User: An arginine on a helix of this Micrococcaceae integrase touches a tryptophan, a methionine and a glutamate of my 93-residue minibinder. What surrounds it?

Target: MNSKLNIVVRVDLDHSKAKVIATGHITIHSVNALYVVAKRANSLRGGLDLELDVSSAWVDEEALEMLRAASETRHLPAKIDPEQAPCTISVLADRRHPRHTAGRLAA

Starting binder: SLALIRRLARWFRDMLQEIMDVLARSLGVPPRRRERYRWRYRRPEGEEIEVVVGPIEVEEDEDGIITVTAPLRAAGSTISLTVEIIPPEADDN

Modelled complex:
């Protein structure tokens, strides 16, 4: 049974910000979709503040390391963005220990 | 503005096309550019890889936020892509 990935991109052109929200499952293959979204958002207006919010997604460990590397280097993989347009990338990852009592309390 | 919406729709289509190309490359599928946003590839060892983009839907809510949605299927997984565009607030640009 394969998992789903949902990507929502909110682009705020006035404030030069874009928020990419991912839910579901992010793999080493589907993480490339996030990179393309980031590159394309940055092409609307250079120098965007890009926030990649994967905190509600199950991110494979290797994919998470790739996302954090992009944030540290402030550039996307060259295979995705050969021009290496500048952007500021931040990654909002899982809350480290999700509080599961909310699901229990729903009953 | 209508001109902004049309530019963003073109941007969205280009983004979808690039996502399909990148996923195909990552999965070892020869790149293909199809106007239908659908292609299927069978590896020599018999595995079938399918990428399907469903109909693109455009929606504007009460706050003027434009939502563009397209489902994708790739490598046995489903990807749903939604772009919410917050229009510029003032006309002083």
């Amino acid at each position: 049974m394969n998992s789903k990935l949902n990507i929502v991109v909110r682009v705020d052109l006035d404030h030069s910000k874009a928020k990419v929200i991912a839910t579901g499952h992010i793999t080493i293959h589907s993480v490339n979709a996030l990179y393309v979204v980031a590159k394309r958002a940055n092409s609307l207006r250079g120098g965007l503040d890009l926030e990649l919010d994967v905190s509600s997604a199950w991110v494979d460990e290797e994919a998470l390391e790739m996302l954090r590397a992009a944030s540290e280097t402030r550039h996307l993989p060259a295979k995705i963005d050969p021009e290496q347009a500048p952007c500021t990338i931040s990654v909002l990852a899982d809350r480290r220990h999700p509080r599961h009592t909310a699901g229990r309390l729903a009953a | 503005s209508l001109a902004l919406i049309r530019r963003l729709a073109r941007w969205f289509r280009d983004m979808l096309q690039e996502i399909m190309d990148v996923l195909a490359r990552s999965l070892g599928v020869p790149p293909r550019r199809r106007e239908r946003y659908r292609w299927r590839y069978r590896r020599p060892e018999g595995e079938e890889i399918e990428v399907v983009v469903g109909p693109i839907e455009v929606e504007e809510d009460e706050d003027g936020i434009i939502t563009v949605t397209a489902p994708l299927r790739a490598a046995g997984s489903t990807i749903s892509l939604t772009v919410e565009i917050i229009p510029p607030e003032a006309d002083d640009n």

Reply: That is target Arg40, on the helix covered by the binder's first helix. Alongside, the binder's fifth strand pairs with the target strand from Leu5 to Val11. All structures and binding outcomes here are computed, and none has been measured.

User: Do the binder substitutions p.Glu18Tyr, p.Leu81Ala and p.Glu84Asp reduce affinity?

Reply: Yes, predicted affinity falls sharply. Glu18 originally forms salt bridges with target Lys39 and Arg40, Glu84 forms one with target Arg10, and Leu81 rests on target Ile7. The variant cannot be placed reliably, so lost charge pairing and packing are only plausible causes.

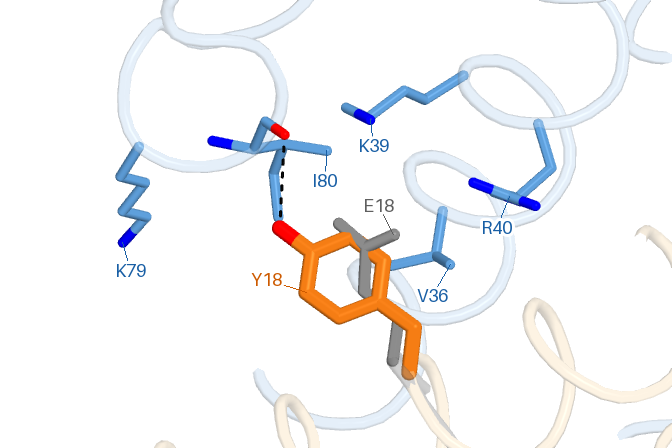
The p.Glu18Tyr site, old side chain gray and new orange, with target Val36, Lys39 and Arg40 in blue. The close-ups each come from a single predicted structure, whose polar contacts are dashed; the text counts only contacts that most of the models share.

User: Rank p.Thr78Pro with p.Ser80Pro against the running best, still the start.

Reply: They look about equivalent in the predictions. Proline lacks a backbone hydrogen donor, and both positions lose their hydrogen bonds to target Leu5. Pro80 still bonds to target Ile7 and now touches target Asn6, perhaps compensating.

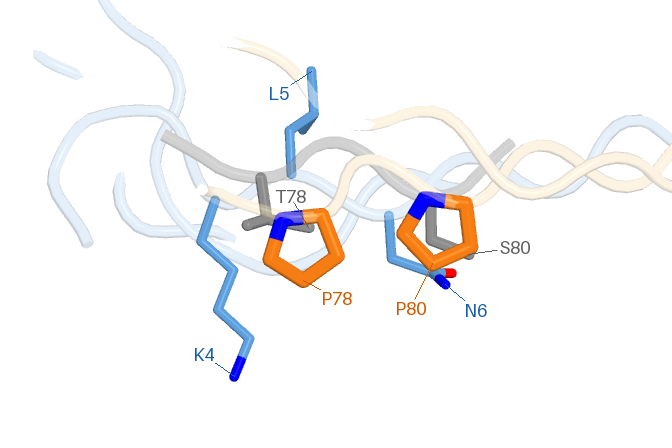
Substitutions p.Thr78Pro and p.Ser80Pro beside target Lys4, Leu5 and Asn6.

User: How does binding shift, if at all, with p.Met15Tyr, p.Ile79Leu and p.Glu84Trp?

Reply: Predicted binding shifts far downward. Met15 normally meets target Val37 and Arg40, while Ile79 and Glu84 line the target strand. The larger rings may crowd the interface, but no dependable structure emerges to check this.

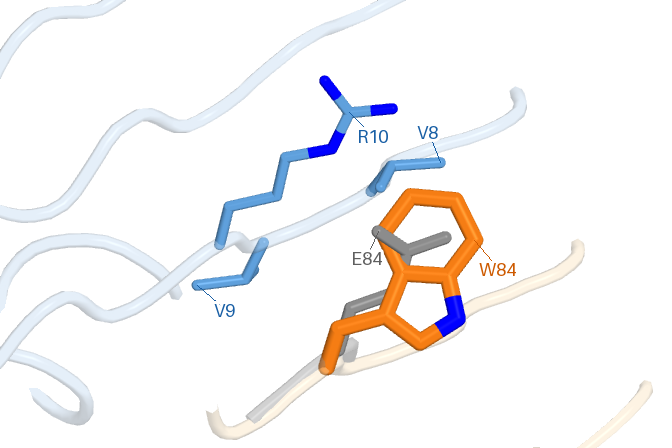
Substitution p.Glu84Trp beside target Val8, Val9 and Arg10.

User: Do p.Trp11Ser, p.Leu27Gln and p.Ser80Gln reduce affinity?

Reply: Yes, modelled affinity decreases. Trp11 covers target Arg40, Ala41 and Leu44 and hydrogen-bonds to that arginine's backbone, whereas serine only grazes the leucine. Both glutamines preserve the earlier contacts, making the missing ring the likeliest cause.

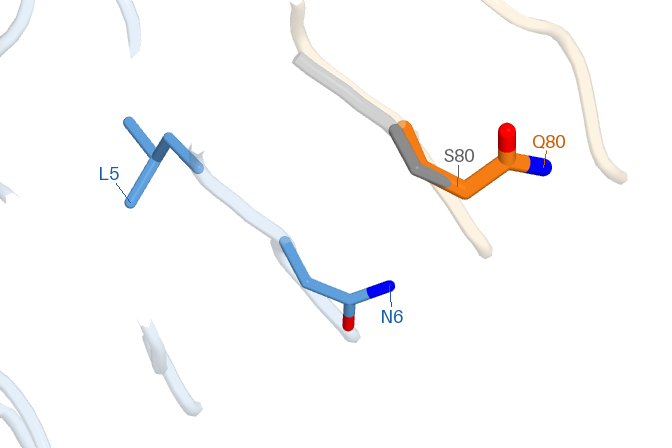
Substitution p.Ser80Gln beside target Leu5 and Asn6.

User: Which binds more strongly, p.Thr82Ile with p.Val83Trp or the running best?

Reply: Neither is predicted to lead. Ile82 maintains the strand pairing, and Trp83 reaches beyond target Val9 to the target helix. However, binder Trp11 loses its hydrogen bond and Met15 leaves target Val37, which may cancel the gain.

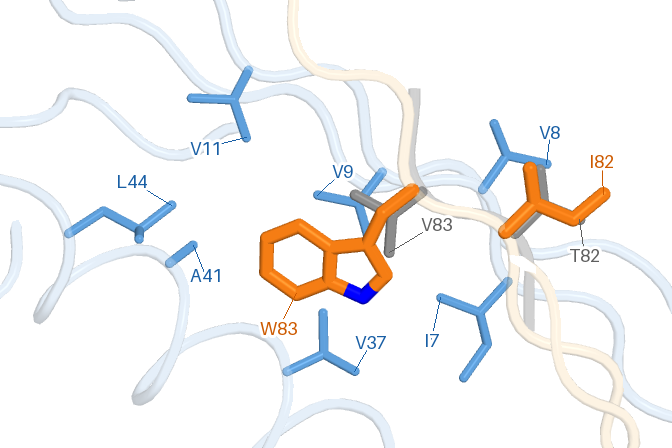
Substitutions p.Thr82Ile and p.Val83Trp among target Val8, Val9, Val11, Val37 and Ala41.

User: How does binding respond to p.Ile19Leu with p.Ser77Ile?

Reply: Computed binding shifts upward, making this the running best. Leu19 retains target Ala33 and Val36. Ile77 settles against target His29, where serine only brushed the target's N-terminus, and Ile79 gains target Ile7. That added packing may explain the improvement.

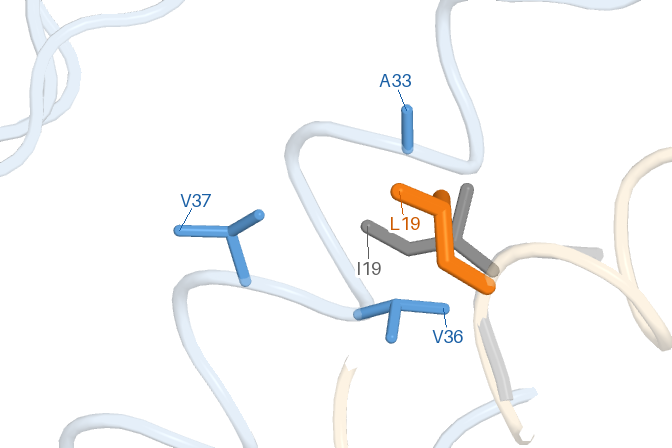
Substitution p.Ile19Leu beside target Ala33, Val36 and Val37.

User: On that background, do p.Leu19Ile, p.Pro44Ala and p.Val83Ala reduce affinity?

Reply: No, predicted affinity seems steady, and the running best stays. Ile19 keeps the same partners, and binder position 44 has none. Ala83 nearly releases target Val9 and Ile77 leaves target His29, possibly offset by gains such as Ile85 meeting target Leu13.

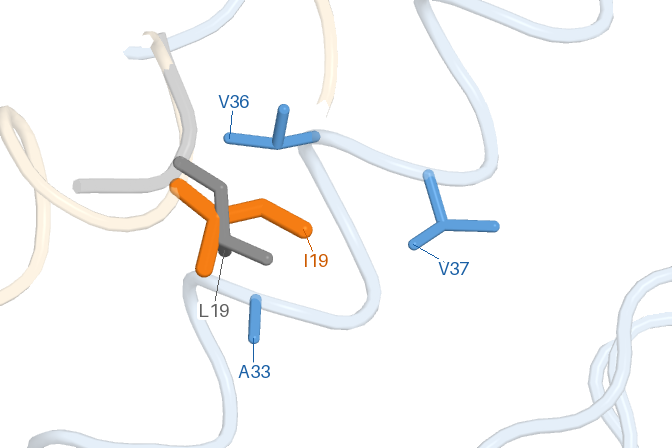
Substitution p.Leu19Ile beside target Ala33, Val36 and Val37.

User: Rank p.Ser26Asp, p.Thr78Pro and p.Glu84Tyr together against the running best.

Reply: The running best is predicted to bind far more strongly. Asp26 loses serine's hydrogen bonds to target His29, Pro78 loses pairing with target Ser3, and Tyr84 gives up target Arg10 and Val11. Fraying at both ends of the strand may contribute.

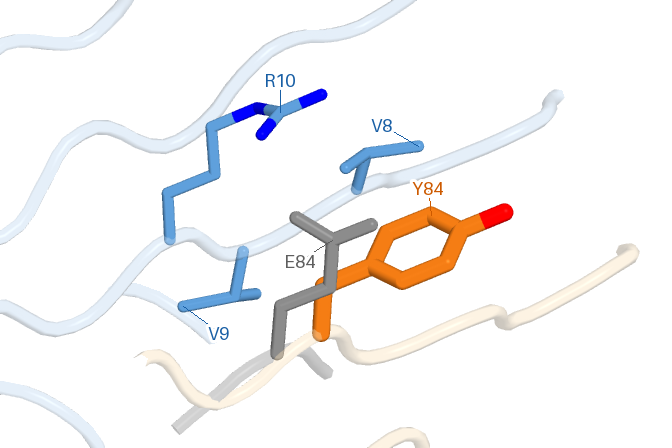
Substitution p.Glu84Tyr beside target Val8, Val9 and Arg10.

User: Does binding shift with p.Glu45Ser and p.Val83Ala?

Reply: It shifts upward in the predictions, and both substitutions carry forward. Ala83 has little of valine's contact with target Val9, but Ile85 now touches target Leu13 and Ile86 bonds to its backbone, suggesting a better-seated strand. Binder loop position 45 makes no lasting contact, and Ala83 also appears in an earlier neutral round, so credit is uncertain.

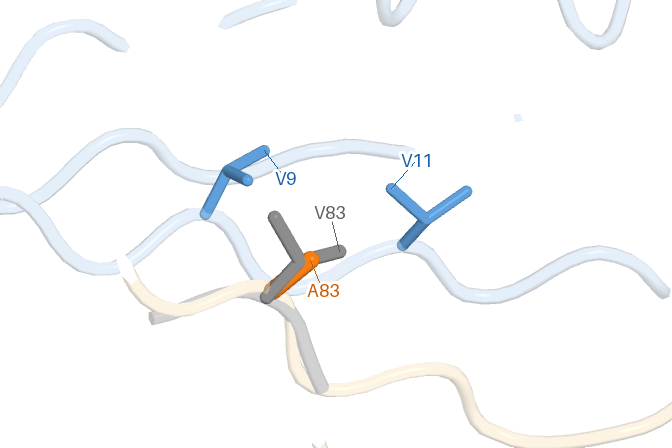
Substitution p.Val83Ala beside target Val9 and Val11.

User: Do p.Trp11Val and p.Gly76Val reduce affinity?

Reply: Yes, computed affinity drops steeply. Val11 on the binder still touches target Arg40 and Leu44 but cannot supply tryptophan's hydrogen bond. Val76 keeps its backbone bond to target Ser3, though it may strain a loop suited to glycine.

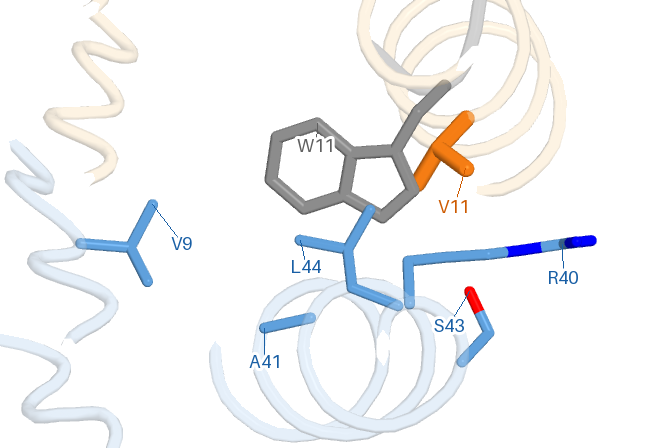
Substitution p.Trp11Val beside target Arg40, Ala41 and Leu44.

User: Which is stronger, p.Ser26Thr with p.Thr82Phe or the running best?

Reply: The running best, by a wide predicted margin. Thr26 touches target His29 without serine's hydrogen bonds. Phe82 keeps threonine's contacts, but nearby Glu84 stops lying against target Val8 and Arg10, suggesting the ring disturbs its neighbour.

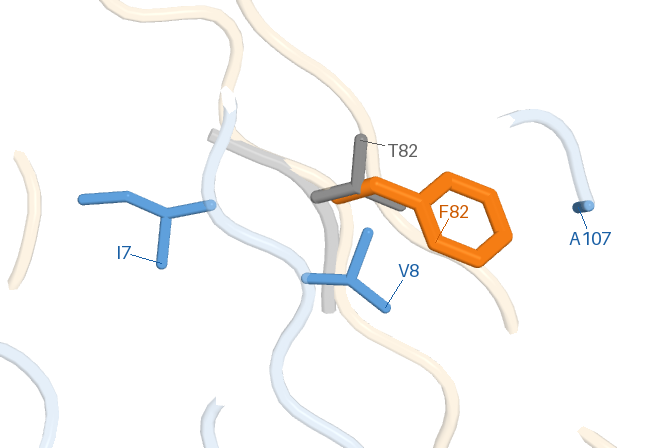
Substitution p.Thr82Phe beside target Ile7 and Val8.

User: How does binding move, if at all, with p.Arg7Glu and p.Thr82Tyr?

Reply: Modelled binding moves far downward. Glu7 loses arginine's hydrogen bond to the backbone of target Leu44. Tyr82 keeps the strand pairing, but Glu84 again leaves target Val8. Either substitution could be responsible.

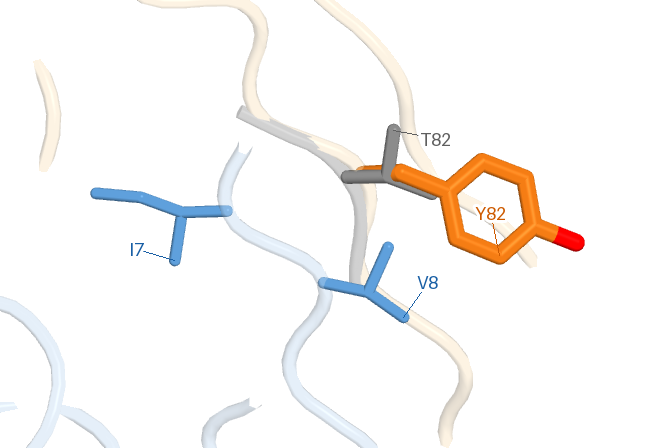
Substitution p.Thr82Tyr beside target Ile7 and Val8.

User: Do p.Leu19Ile, p.Ser26Trp and p.Val68Leu reduce affinity?

Reply: No, predicted affinity increases, and all three join the running best. Trp26 gives up hydrogen bonding but offers target His29 a broad ring. Ile19 touches target Val36 as well as Ala33, while binder position 68 stays outside the interface. This round isolates none of them.

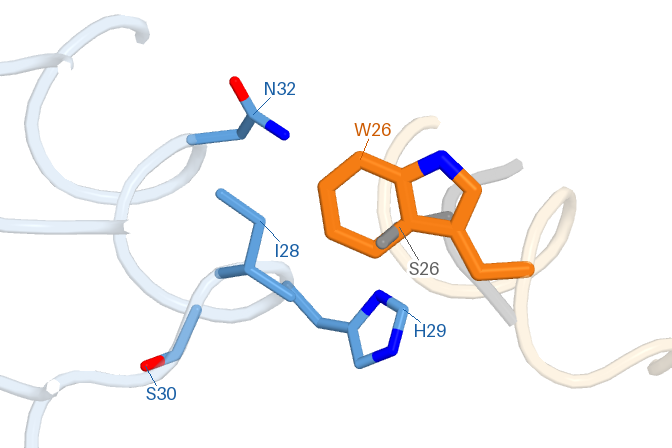
Substitution p.Ser26Trp beside target His29 and Asn32.

User: Rank p.Leu8Lys, p.Met15Arg and p.Gly76Leu together against that design.

Reply: The running best is expected to bind much more strongly. Its Leu8 meets target Leu44, Met15 meets target Val37 and Arg40, and Gly76 pairs with target Ser3. Positive charges probably suit those helix contacts poorly, although the variant's placement is too uncertain to tell.

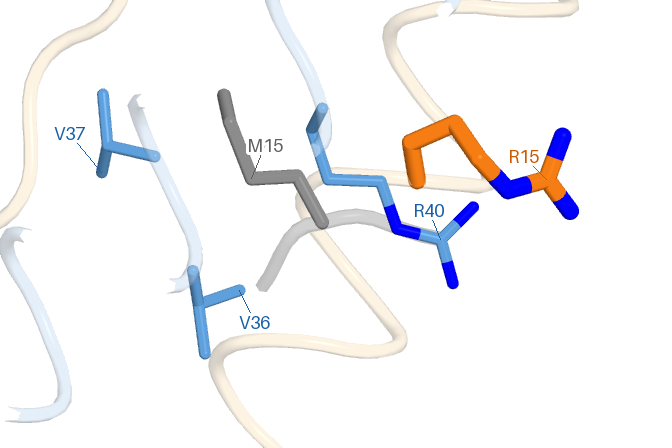
Substitution p.Met15Arg, laid onto the earlier design's pose, beside target Val36, Val37 and Arg40.

User: What happens to binding with p.Trp26Ser, p.Ser45Gly and p.Ile49Val?

Reply: Predicted binding hardly shifts, so none is kept. Ser26 restores hydrogen bonds to target His29, which binder Leu27 also touches, perhaps making up for the ring. Binder positions 45 and 49 have no lasting target contact.

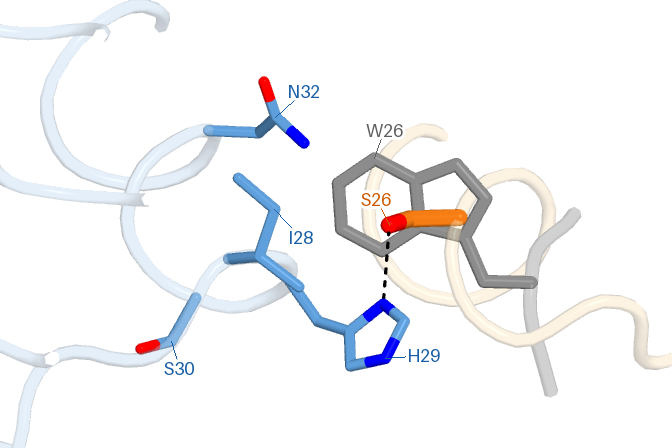
Substitution p.Trp26Ser beside target His29 and Asn32.

User: Do p.Leu81Gly and p.Ile85Phe reduce affinity?

Reply: Yes, a large decrease is predicted. Gly81 nearly loses target Ile7 and may loosen the strand, while Phe85 trades target Leu13 for Leu44. Binder Leu8 loses that same Leu44, and pairing with target Ser3 disappears.

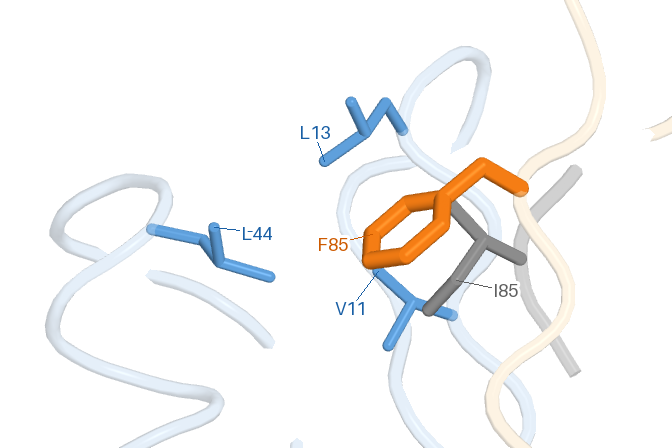
Substitution p.Ile85Phe beside target Val11, Leu13 and Leu44.

User: Which binds more strongly, p.Trp26Ala with p.Glu84Tyr or the running best?

Reply: Neither; their computed binding looks equivalent. Ala26 still touches target His29. Tyr84 loses the salt bridge but lies against target Val8 and Arg10 and, this time, stays paired with target Val11. Backbone pairing may matter more than charge here.

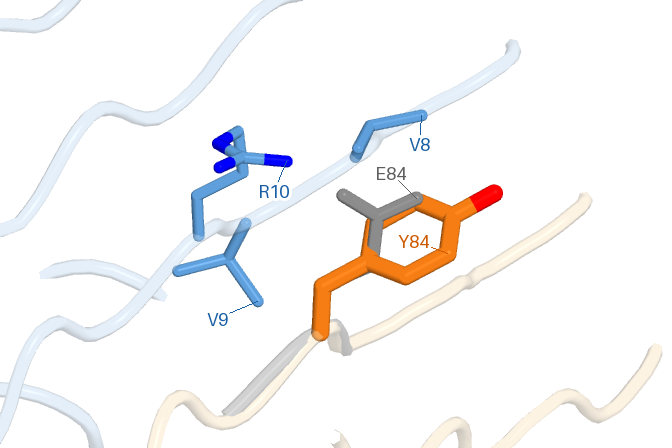
Substitution p.Glu84Tyr beside target Val8, Val9 and Arg10.

User: Does binding shift with p.Trp26Ser, p.Ser80Asp and p.Glu89Asp?

Reply: No real shift is predicted, so the running best stays. Ser26 again hydrogen-bonds to target His29. Asp80 loses target Asn6 but keeps its strand pairing, and Asp89 retains the backbone hydrogen bond with target Asp14, which may explain the tolerance.

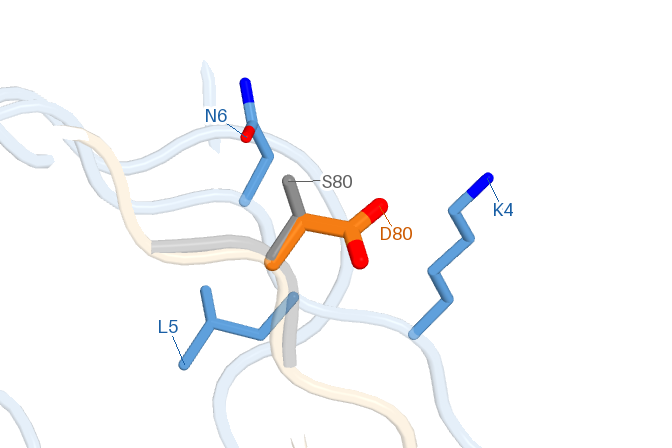
Substitution p.Ser80Asp beside target Lys4, Leu5 and Asn6.

User: Do p.Asp14Glu and p.Met15Arg reduce affinity?

Reply: Yes, modelled affinity falls greatly. Binder Asp14 only skims target Arg40, whereas Met15 sits against it and target Val37. Neither replacement holds a contact, and binder Leu8 and Trp11 lose contacts too. Repulsion between the new arginine and target Arg40 is a plausible cause.

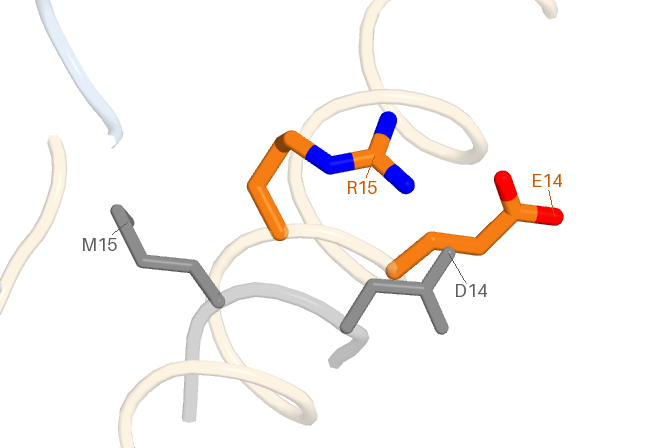
Substitutions p.Asp14Glu and p.Met15Arg, with the old binder laid onto the new pose and no target residue close enough to draw.

User: Which design is best overall, and what does this target want?

Reply: The design from round thirteen is predicted to bind far better than the start. It carries p.Ser26Trp, p.Glu45Ser, p.Val68Leu, p.Ser77Ile and p.Val83Ala, with position 19 back to isoleucine.

Final binder: SLALIRRLARWFRDMLQEIMDVLARWLGVPPRRRERYRWRYRRPSGEEIEVVVGPIEVEEDEDGIITLTAPLRAAGITISLTAEIIPPEADDN

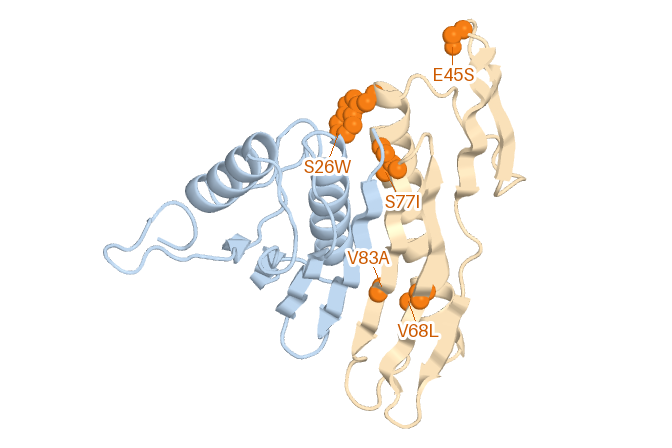
The final complex, target pale blue and binder pale orange, with side chains that differ from the start as orange spheres.

The predictions favor a binder that pairs along the target backbone from Ser3 to Leu13 while covering the neighbouring helix. On the binder's strand, they favor aliphatic side chains at 79, 81 and 85, and threonine or isoleucine at 82. Alanine suffices at 83, and 80 and 84 can accept varied chemistry.

On the binder's helix, they favor Trp11 and Met15 against target Arg40, acidic Glu18 by target Lys39 and Arg40, and hydrogen-bonding Arg7 and nonpolar Leu8 at target Leu44. Binder position 19 suits isoleucine or leucine, while 26 accepts tryptophan, serine or alanine.

They disfavor small residues at binder position 11, arginine at 15, glycine at 81 and aromatic rings at 82, though each warning is inferred from substitutions made in combination.